Fitting a nanobody to a GreA/GreB C-terminal domain protein

A surface that mixes oily and charged side chains poses a double problem: a binder has to cover the hydrophobic parts without cutting the charges off from water or a polar partner. The site here is such a surface, a mostly helical patch on the transcription elongation factor GreA/GreB C-terminal domain-containing protein of Pararcticibacter amylolyticus. The binder is a nanobody of 120 residues. Every structure and binding outcome below is a computed prediction, with no measurement behind it.

Target sequence: MVRETRLILTETDFRLLTEFLMEDLHMPVYNRKKLQWKLKTARIVDKEWLPLNVVTTNSNVLVLNTTKNQTFTVHIVSPEDYDGSSHQILVSDPLAVALLGYSRGEDVECELPSGINRLKVLSVCQLSTGEVLV

Starting nanobody: EVQLVESGGGLVQAGGSLRLSCAASGFTVSNSYMTWYRQAPGKEREWVAAIFSSGGTFYADSVKGRFTISRDNSKNTVYLQMNSLKPEDTAVYYCNVNIFDDSDNLRGYWGQGTQVTVSS

In silico complex, binder last:
Amino acid sequence: MVRETRLILTETDFRLLTEFLMEDLHMPVYNRKKLQWKLKTARIVDKEWLPLNVVTTNSNVLVLNTTKNQTFTVHIVSPEDYDGSSHQILVSDPLAVALLGYSRGEDVECELPSGINRLKVLSVCQLSTGEVLV
Amino acid sequence: EVQLVESGGGLVQAGGSLRLSCAASGFTVSNSYMTWYRQAPGKEREWVAAIFSSGGTFYADSVKGRFTISRDNSKNTVYLQMNSLKPEDTAVYYCNVNIFDDSDNLRGYWGQGTQVTVSS
Repeated sequence: MVRETRLILTETDFRLLTEFLMEDLHMPVYNRKKLQWKLKTARIVDKEWLPLNVVTTNSNVLVLNTTKNQTFTVHIVSPEDYDGSSHQILVSDPLAVALLGYSRGEDVECELPSGINRLKVLSVCQLSTGEVLV
Repeated sequence: EVQLVESGGGLVQAGGSLRLSCAASGFTVSNSYMTWYRQAPGKEREWVAAIFSSGGTFYADSVKGRFTISRDNSKNTVYLQMNSLKPEDTAVYYCNVNIFDDSDNLRGYWGQGTQVTVSS
């Protein structure tokens, strides 16, 4: 299936994802090819110009796994912002790598241990450092 | 063979300017994401500026308004114009590129660096 809309990344997220692509020897081939595509095609913007509905580092994302009909929330954080909260996932987590750059309403495919899963981004709340969700 | 060679560093007084060059070979700078980093003694390497194949430019907050990244595609060279230099800009400046090879593996390349020293 040909994707018609461009993903949008901050320059910071682009750099982090580039490092993961170069360093992660255990990345499933499916996820690796998706990440290569993301890095080759995404529109890169400064954080202040990032649309509010785009998944980025330091955001809370409500996700529907349509393969399993399950809904969950993740808080994507960089290592420097990680504080041990149970809802946090590191930006290096395969789920975070798959979600970065997608917008609310978009579908994302990702290989998890259970196989290929289809995810829908239901909502995105981009956070400032130290802010509580409103 | 991919190579990056930085030049243009030196000693300059605070408030002065320098222009760094990164001469590239083995790939085309206009098709690449090109980056400047710097590393002061005893500190970790710090991202400074980037230019994308689209021509989009990005800067660290500490240098916005003072530094300008640019390129000359005919010379296959990237530049960093550094104005209003401060002693805290003192560092070795490195040019970097990450390139997809023929097997779609991403490879990183670095120059040897050029020293910039800003005196009070």

Numbering runs sequentially along each chain and follows no antibody scheme. At the start, the nanobody's Y33 in CDR1, W47 in the framework, and F52 and F58 in CDR2 gather around the target's E11. In CDR3, N98 and L106 lie against target T18 and M22, while F100 and D104 reach target Q36 and K40. Each round makes one or two replacements in the parent sequence, meaning the best design so far, and is judged against it.

Q: What does D104->H do in CDR3?

A: It ranks worse. The aspartate has a salt bridge to target K40 and a backbone hydrogen bond to target Q36, whereas the histidine variant cannot be placed reliably. Histidine is mostly neutral, so losing the charge pair is a plausible cause.

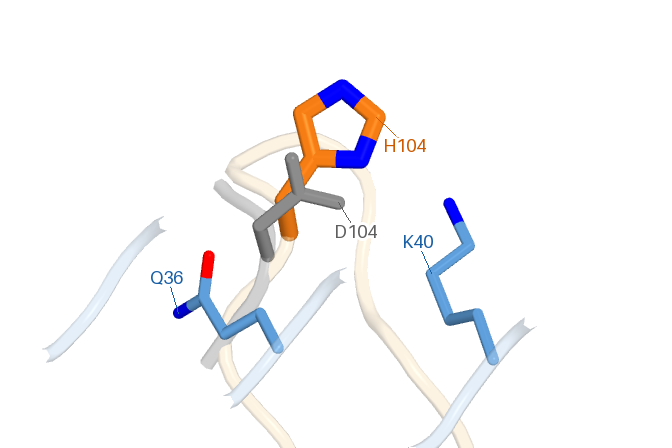
D104->H beside target Q36 and K40, with the old side chain in gray, the new one in orange and target residues in blue. The close-ups each come from a single predicted structure, whose polar contacts are dashed; only those that persist from model to model count as bonds in the text.

Q: How does F52->L + F100->L fare?

A: The result is a large predicted loss. In the parent sequence, F52 rests against target E11, F14 and I44, and F100 against target L21, Q36 and K40. With two leucines, no dependable binding geometry emerges. Leucine stays oily but lacks the broad ring face, which may matter at either position.

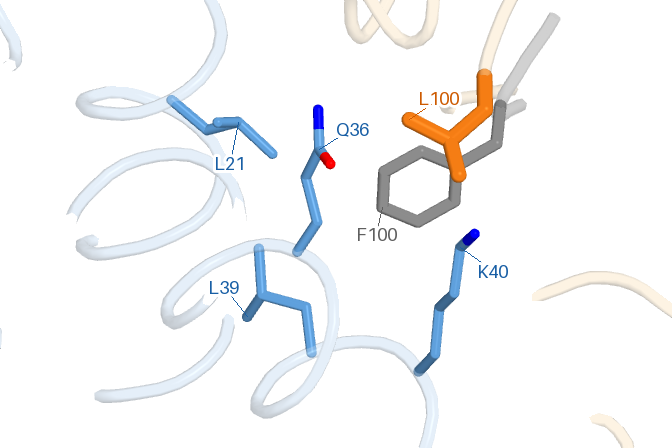
F100->L, overlaid on the parent's pose, with target L21, Q36, L39 and K40.

Q: What comes of S54->G + D104->E?

A: The pair ranks better and becomes the parent sequence. Position 54 in CDR2 has no lasting contact with the target before or after. E104 keeps both the backbone hydrogen bond to target Q36 and the salt bridge to K40. Glutamate's extra reach could ease that pairing, or glycine could relax CDR2, but this round cannot separate the two.

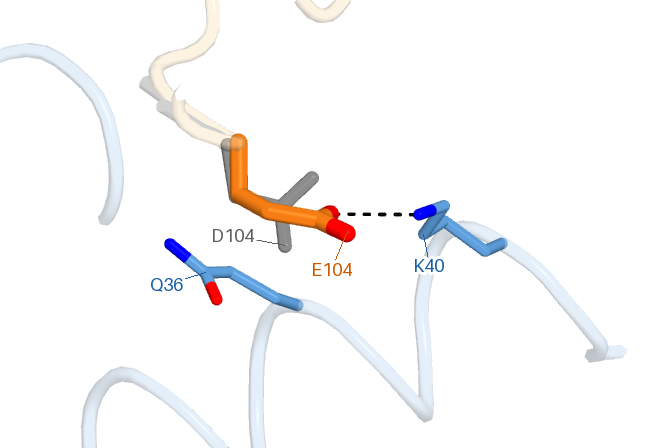
D104->E with target Q36 and K40.

Q: What about E104->I + L106->F, both in CDR3?

A: Binding is predicted to weaken greatly, and the pose becomes uncertain. Isoleucine cannot replace glutamate's salt bridge to target K40. Phenylalanine, meanwhile, brings a rigid ring to the spot where leucine fits against target T18, L21 and M22. Either change could be responsible.

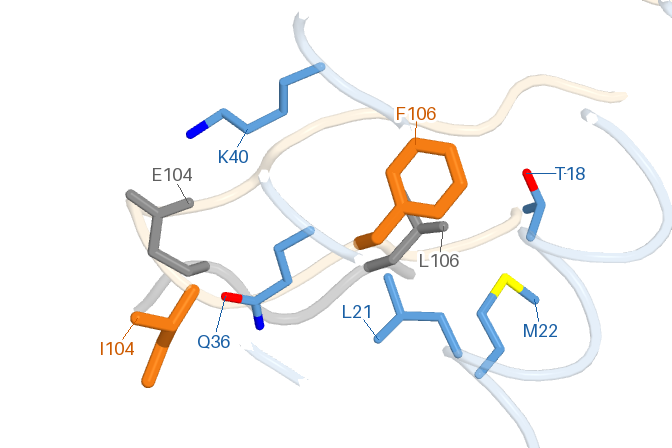
E104->I + L106->F, overlaid on the parent's pose, with target T18, L21, M22, Q36 and K40.

Q: Further along CDR3, what does G108->L do?

A: It ranks far worse. Glycine only grazes target M22, and leucine makes fuller contact with it. Elsewhere, however, binder W47 loses its hydrogen bond to target E11, binder F52 loses contact with that same glutamate, and binder N98 leaves target T18. The added bulk seems to shift the nanobody, gaining a local contact at the expense of the wider interface.

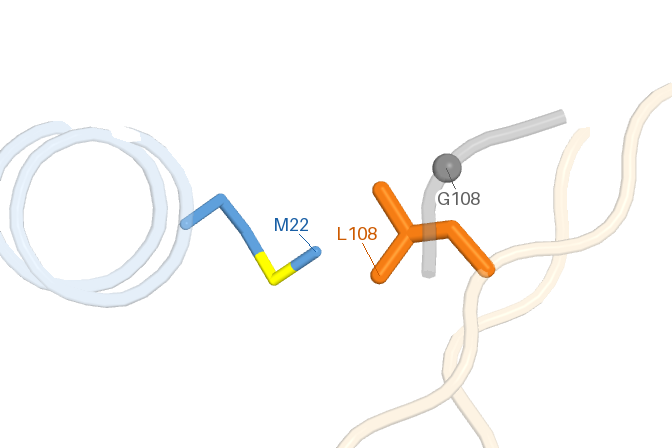
G108->L beside target M22.

Q: How does F58->I + F100->M compare with the parent sequence?

A: It brings a large predicted loss. F58 spans target E11, I44, V45 and D46, while F100 covers target L21, Q36 and K40. With both rings replaced by nonaromatic side chains, no trustworthy arrangement emerges, and the share of each is unknown.

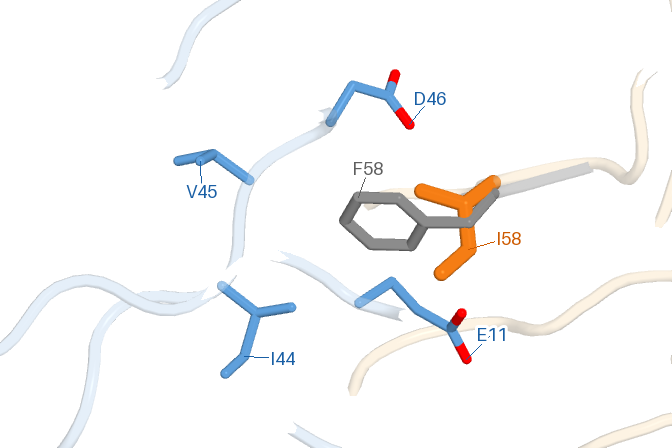
F58->I, overlaid on the parent's pose, with target E11, I44, V45 and D46.

Q: What happens with F52->S + F100->I?

A: This variant ranks worse. Both phenylalanines lie against the target, but neither the small serine nor the branched isoleucine keeps a consistent contact. Binder Y33 picks up target I44, a former neighbor of F52, which apparently does not make up for the two rings.

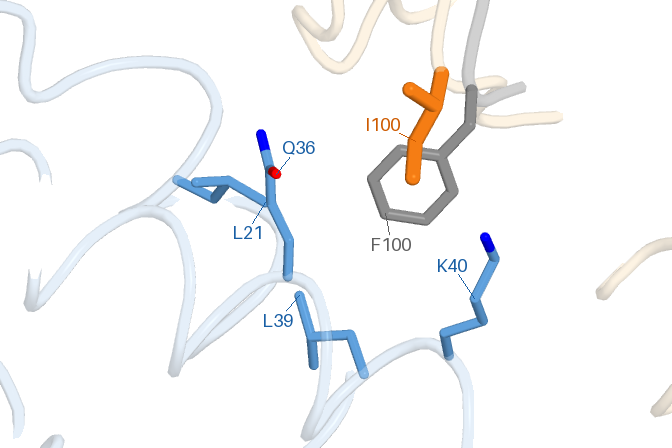
F100->I with target L21, Q36, L39 and K40.

Q: Where does F58->L + L106->F land?

A: It ranks far worse, with no reliable placement on the target. The swap takes a ring from beside target E11, I44, V45 and D46 and adds one beside target T18, L21 and M22. The nanobody's overall composition is unchanged, which suggests that local shape matters beyond total hydrophobicity.

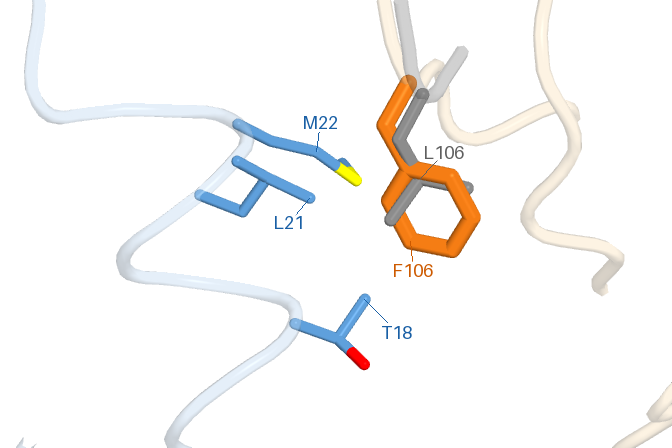
L106->F, overlaid on the parent's pose, with target T18, L21 and M22.

Q: What is the effect of N98->L in CDR3?

A: It is predicted to strengthen binding and is carried forward. Leucine touches the same target residues as asparagine, T18 and M22. The likely difference is chemical: a polar amide is costly to bury against threonine's methyl group and methionine's oily chain, while a hydrocarbon of similar size suits both.

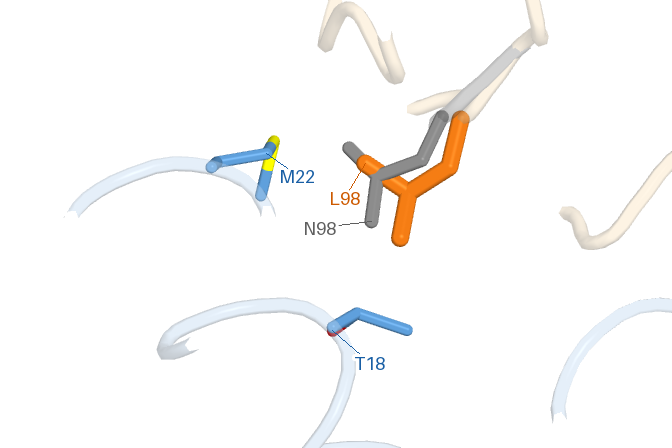
N98->L with target T18 and M22.

Q: How does E104->T + L106->V turn out?

A: The predicted loss is large. Threonine gives up the links to target Q36 and K40, instead contacting target R32 and K33, with a backbone hydrogen bond to R32. Valine keeps target L21 and M22 but misses T18. Binder D101 and N105 gain backbone hydrogen bonds to target Q36, and F100 gains target L39. CDR3 appears to rearrange, without recovering the value of what it loses.

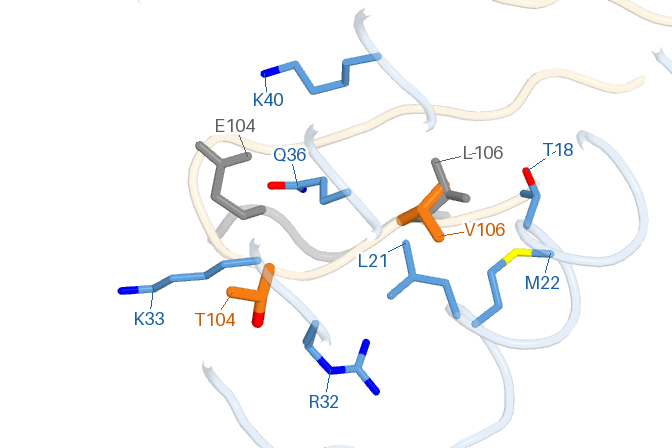
E104->T + L106->V with target T18, L21, M22, R32, K33, Q36 and K40.

Q: What does E104->H do on its own?

A: It ranks worse. Histidine preserves the backbone hydrogen bond to target Q36, but the salt bridge to target K40 becomes an ordinary hydrogen bond. Together with the first round, this suggests that the lysine is better served by a negative charge than by a merely polar partner.

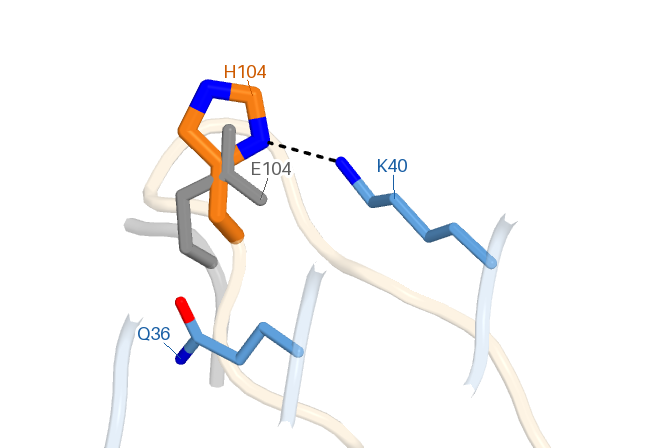
E104->H with target Q36 and K40.

Q: What follows from F100->W + L106->M?

A: Binding is predicted to weaken sharply. In the parent sequence, F100 and L106 share target L21, with F100 extending to target Q36 and K40 and L106 to target T18 and M22. The variant settles into no convincing position. Tryptophan may be too bulky, or methionine too flexible, but the two effects cannot be told apart.

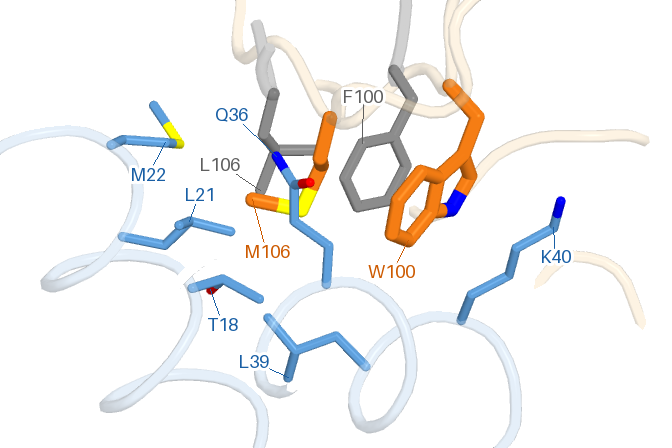
F100->W + L106->M with target T18, L21, M22, Q36, L39 and K40.

Q: Back in CDR2, what comes of F52->H?

A: It yields a predicted gain and joins the parent sequence. Histidine keeps the ring contacts with target F14 and I44, and it hydrogen bonds to target E11, which phenylalanine only leans against. A compact polar ring seems to serve both the oily and the charged parts of this spot.

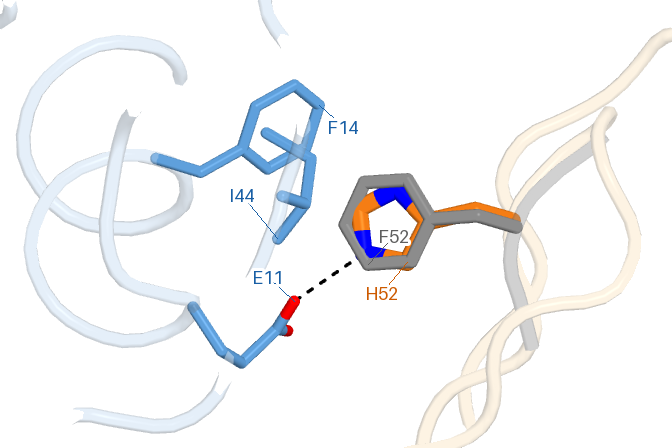
F52->H with target E11, F14 and I44.

Q: At the same position, how does H52->Y fare?

A: It ranks far worse. Tyrosine also hydrogen bonds to target E11 and touches F14 and I44, and it lies against E11 as well, so the contacts do not explain the result. One possibility is that its hydroxyl, much farther from the backbone than histidine's nitrogens, makes the bond only with strain.

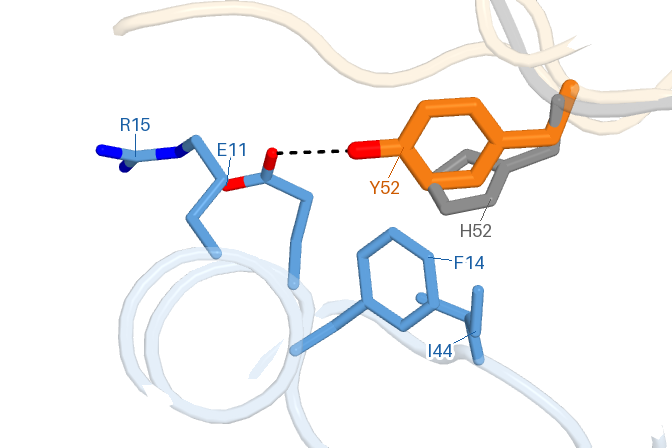
H52->Y with target E11, F14, R15 and I44.

Q: What about Y33->R + L106->F?

A: The outcome is a large predicted loss, with no dependable pose. Binder Y33 hydrogen bonds to target E11 and rests against F14. Arginine could in principle pair with the glutamate, but it lacks the aromatic ring. Phenylalanine again displaces the leucine beside target T18, L21 and M22. Every variant carrying L106->F ranks far worse, though always with a second replacement that could share the blame.

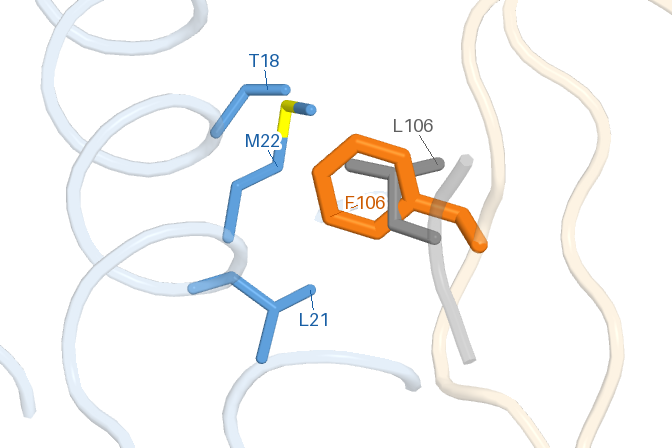
L106->F with target T18, L21 and M22.

Q: Where does H52->M land?

A: It ranks worse than the parent sequence. Methionine still covers target F14 and I44, but the hydrogen bond to target E11 disappears. This agrees with the comparison between phenylalanine and histidine: oily contact alone seems to leave the glutamate short of a partner.

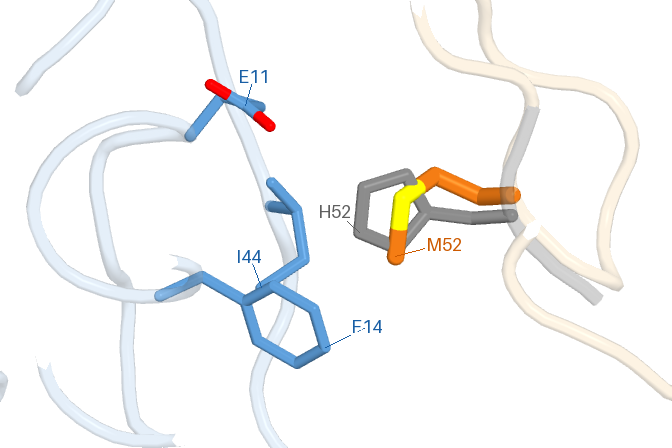
H52->M with target E11, F14 and I44.

Q: What is the effect of F100->G?

A: It is predicted to weaken binding greatly. Without a side chain, position 100 lets go of target L21, Q36 and K40, and binder L106 also loses target T18 and M22. Binder Y37 now touches and hydrogen bonds to target E19, and H52 presses against target E11. The nanobody appears to shift, which suggests that the ring helps seat the rest of CDR3.

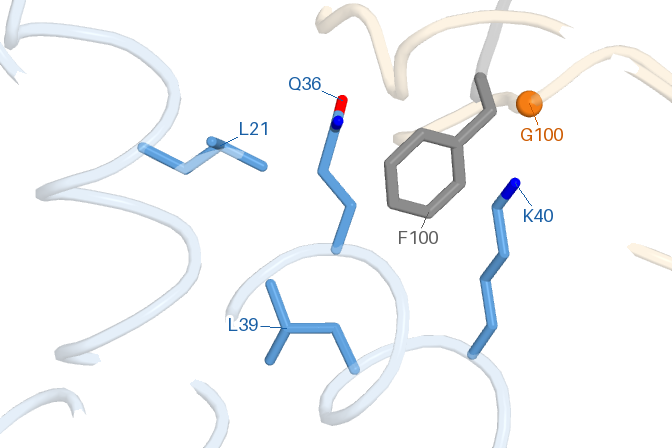
F100->G with target L21, Q36, L39 and K40.

Q: What does R107->I do in CDR3?

A: The ranking is essentially unchanged, and the parent sequence keeps its arginine. Both side chains only brush target M22, which probably explains why trading a charge for a hydrocarbon matters so little here.

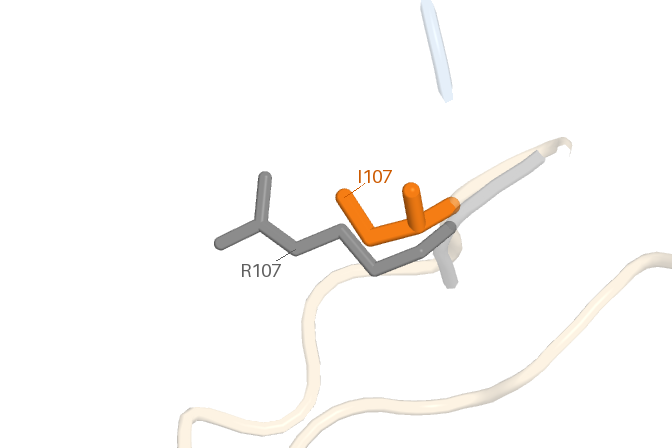
R107->I, with no target residue near enough to be drawn.

The best design overall carries F52->H + S54->G + N98->L + D104->E. It ranks far better than the starting nanobody, and its interface is predicted with confidence.

Final nanobody: EVQLVESGGGLVQAGGSLRLSCAASGFTVSNSYMTWYRQAPGKEREWVAAIHSGGGTFYADSVKGRFTISRDNSKNTVYLQMNSLKPEDTAVYYCNVLIFDDSENLRGYWGQGTQVTVSS

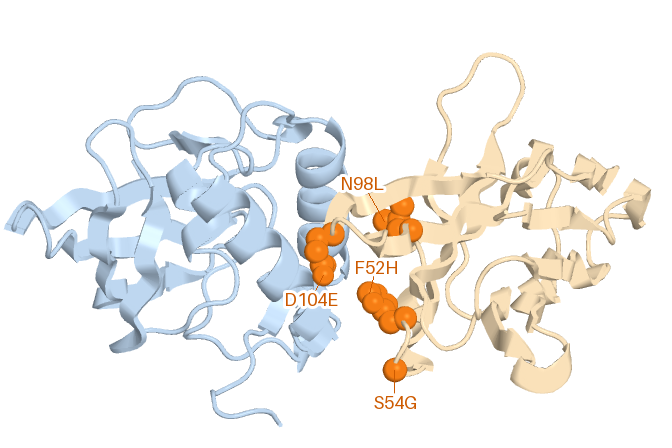
The whole final complex, with the target in pale blue, the nanobody in pale orange and the side chains that differ from the start as orange spheres.

Around target E11, F14 and I44, the predictions favor a cluster of rings that also offers hydrogen bonds to the glutamate. Binder Y33 and H52 supply those bonds, with W47 and F58 lying alongside. At position 52, histidine outranks phenylalanine, methionine and tyrosine, pointing to a compact ring that can donate a hydrogen bond. The case for Y33 and F58 is less direct, since each is only replaced as part of a pair, and W47 is never varied.

Along target T18, L21 and M22, they favor medium-sized oily side chains, with leucine at binder positions 98 and 106, although the evidence at 106 also comes from paired replacements. Binder F100 bridges from target L21 to Q36 and K40, and every variant without it ranks lower. Position 104 does best with an acid that can pair with target K40.

The predictions argue against stripping the ring from 100, neutralizing 104, putting tyrosine at 52 or filling the space at G108 with leucine. A new contact is no guarantee of a predicted gain. What they favor on this target is keeping the existing fit while matching each side chain's polarity to the surface it already touches.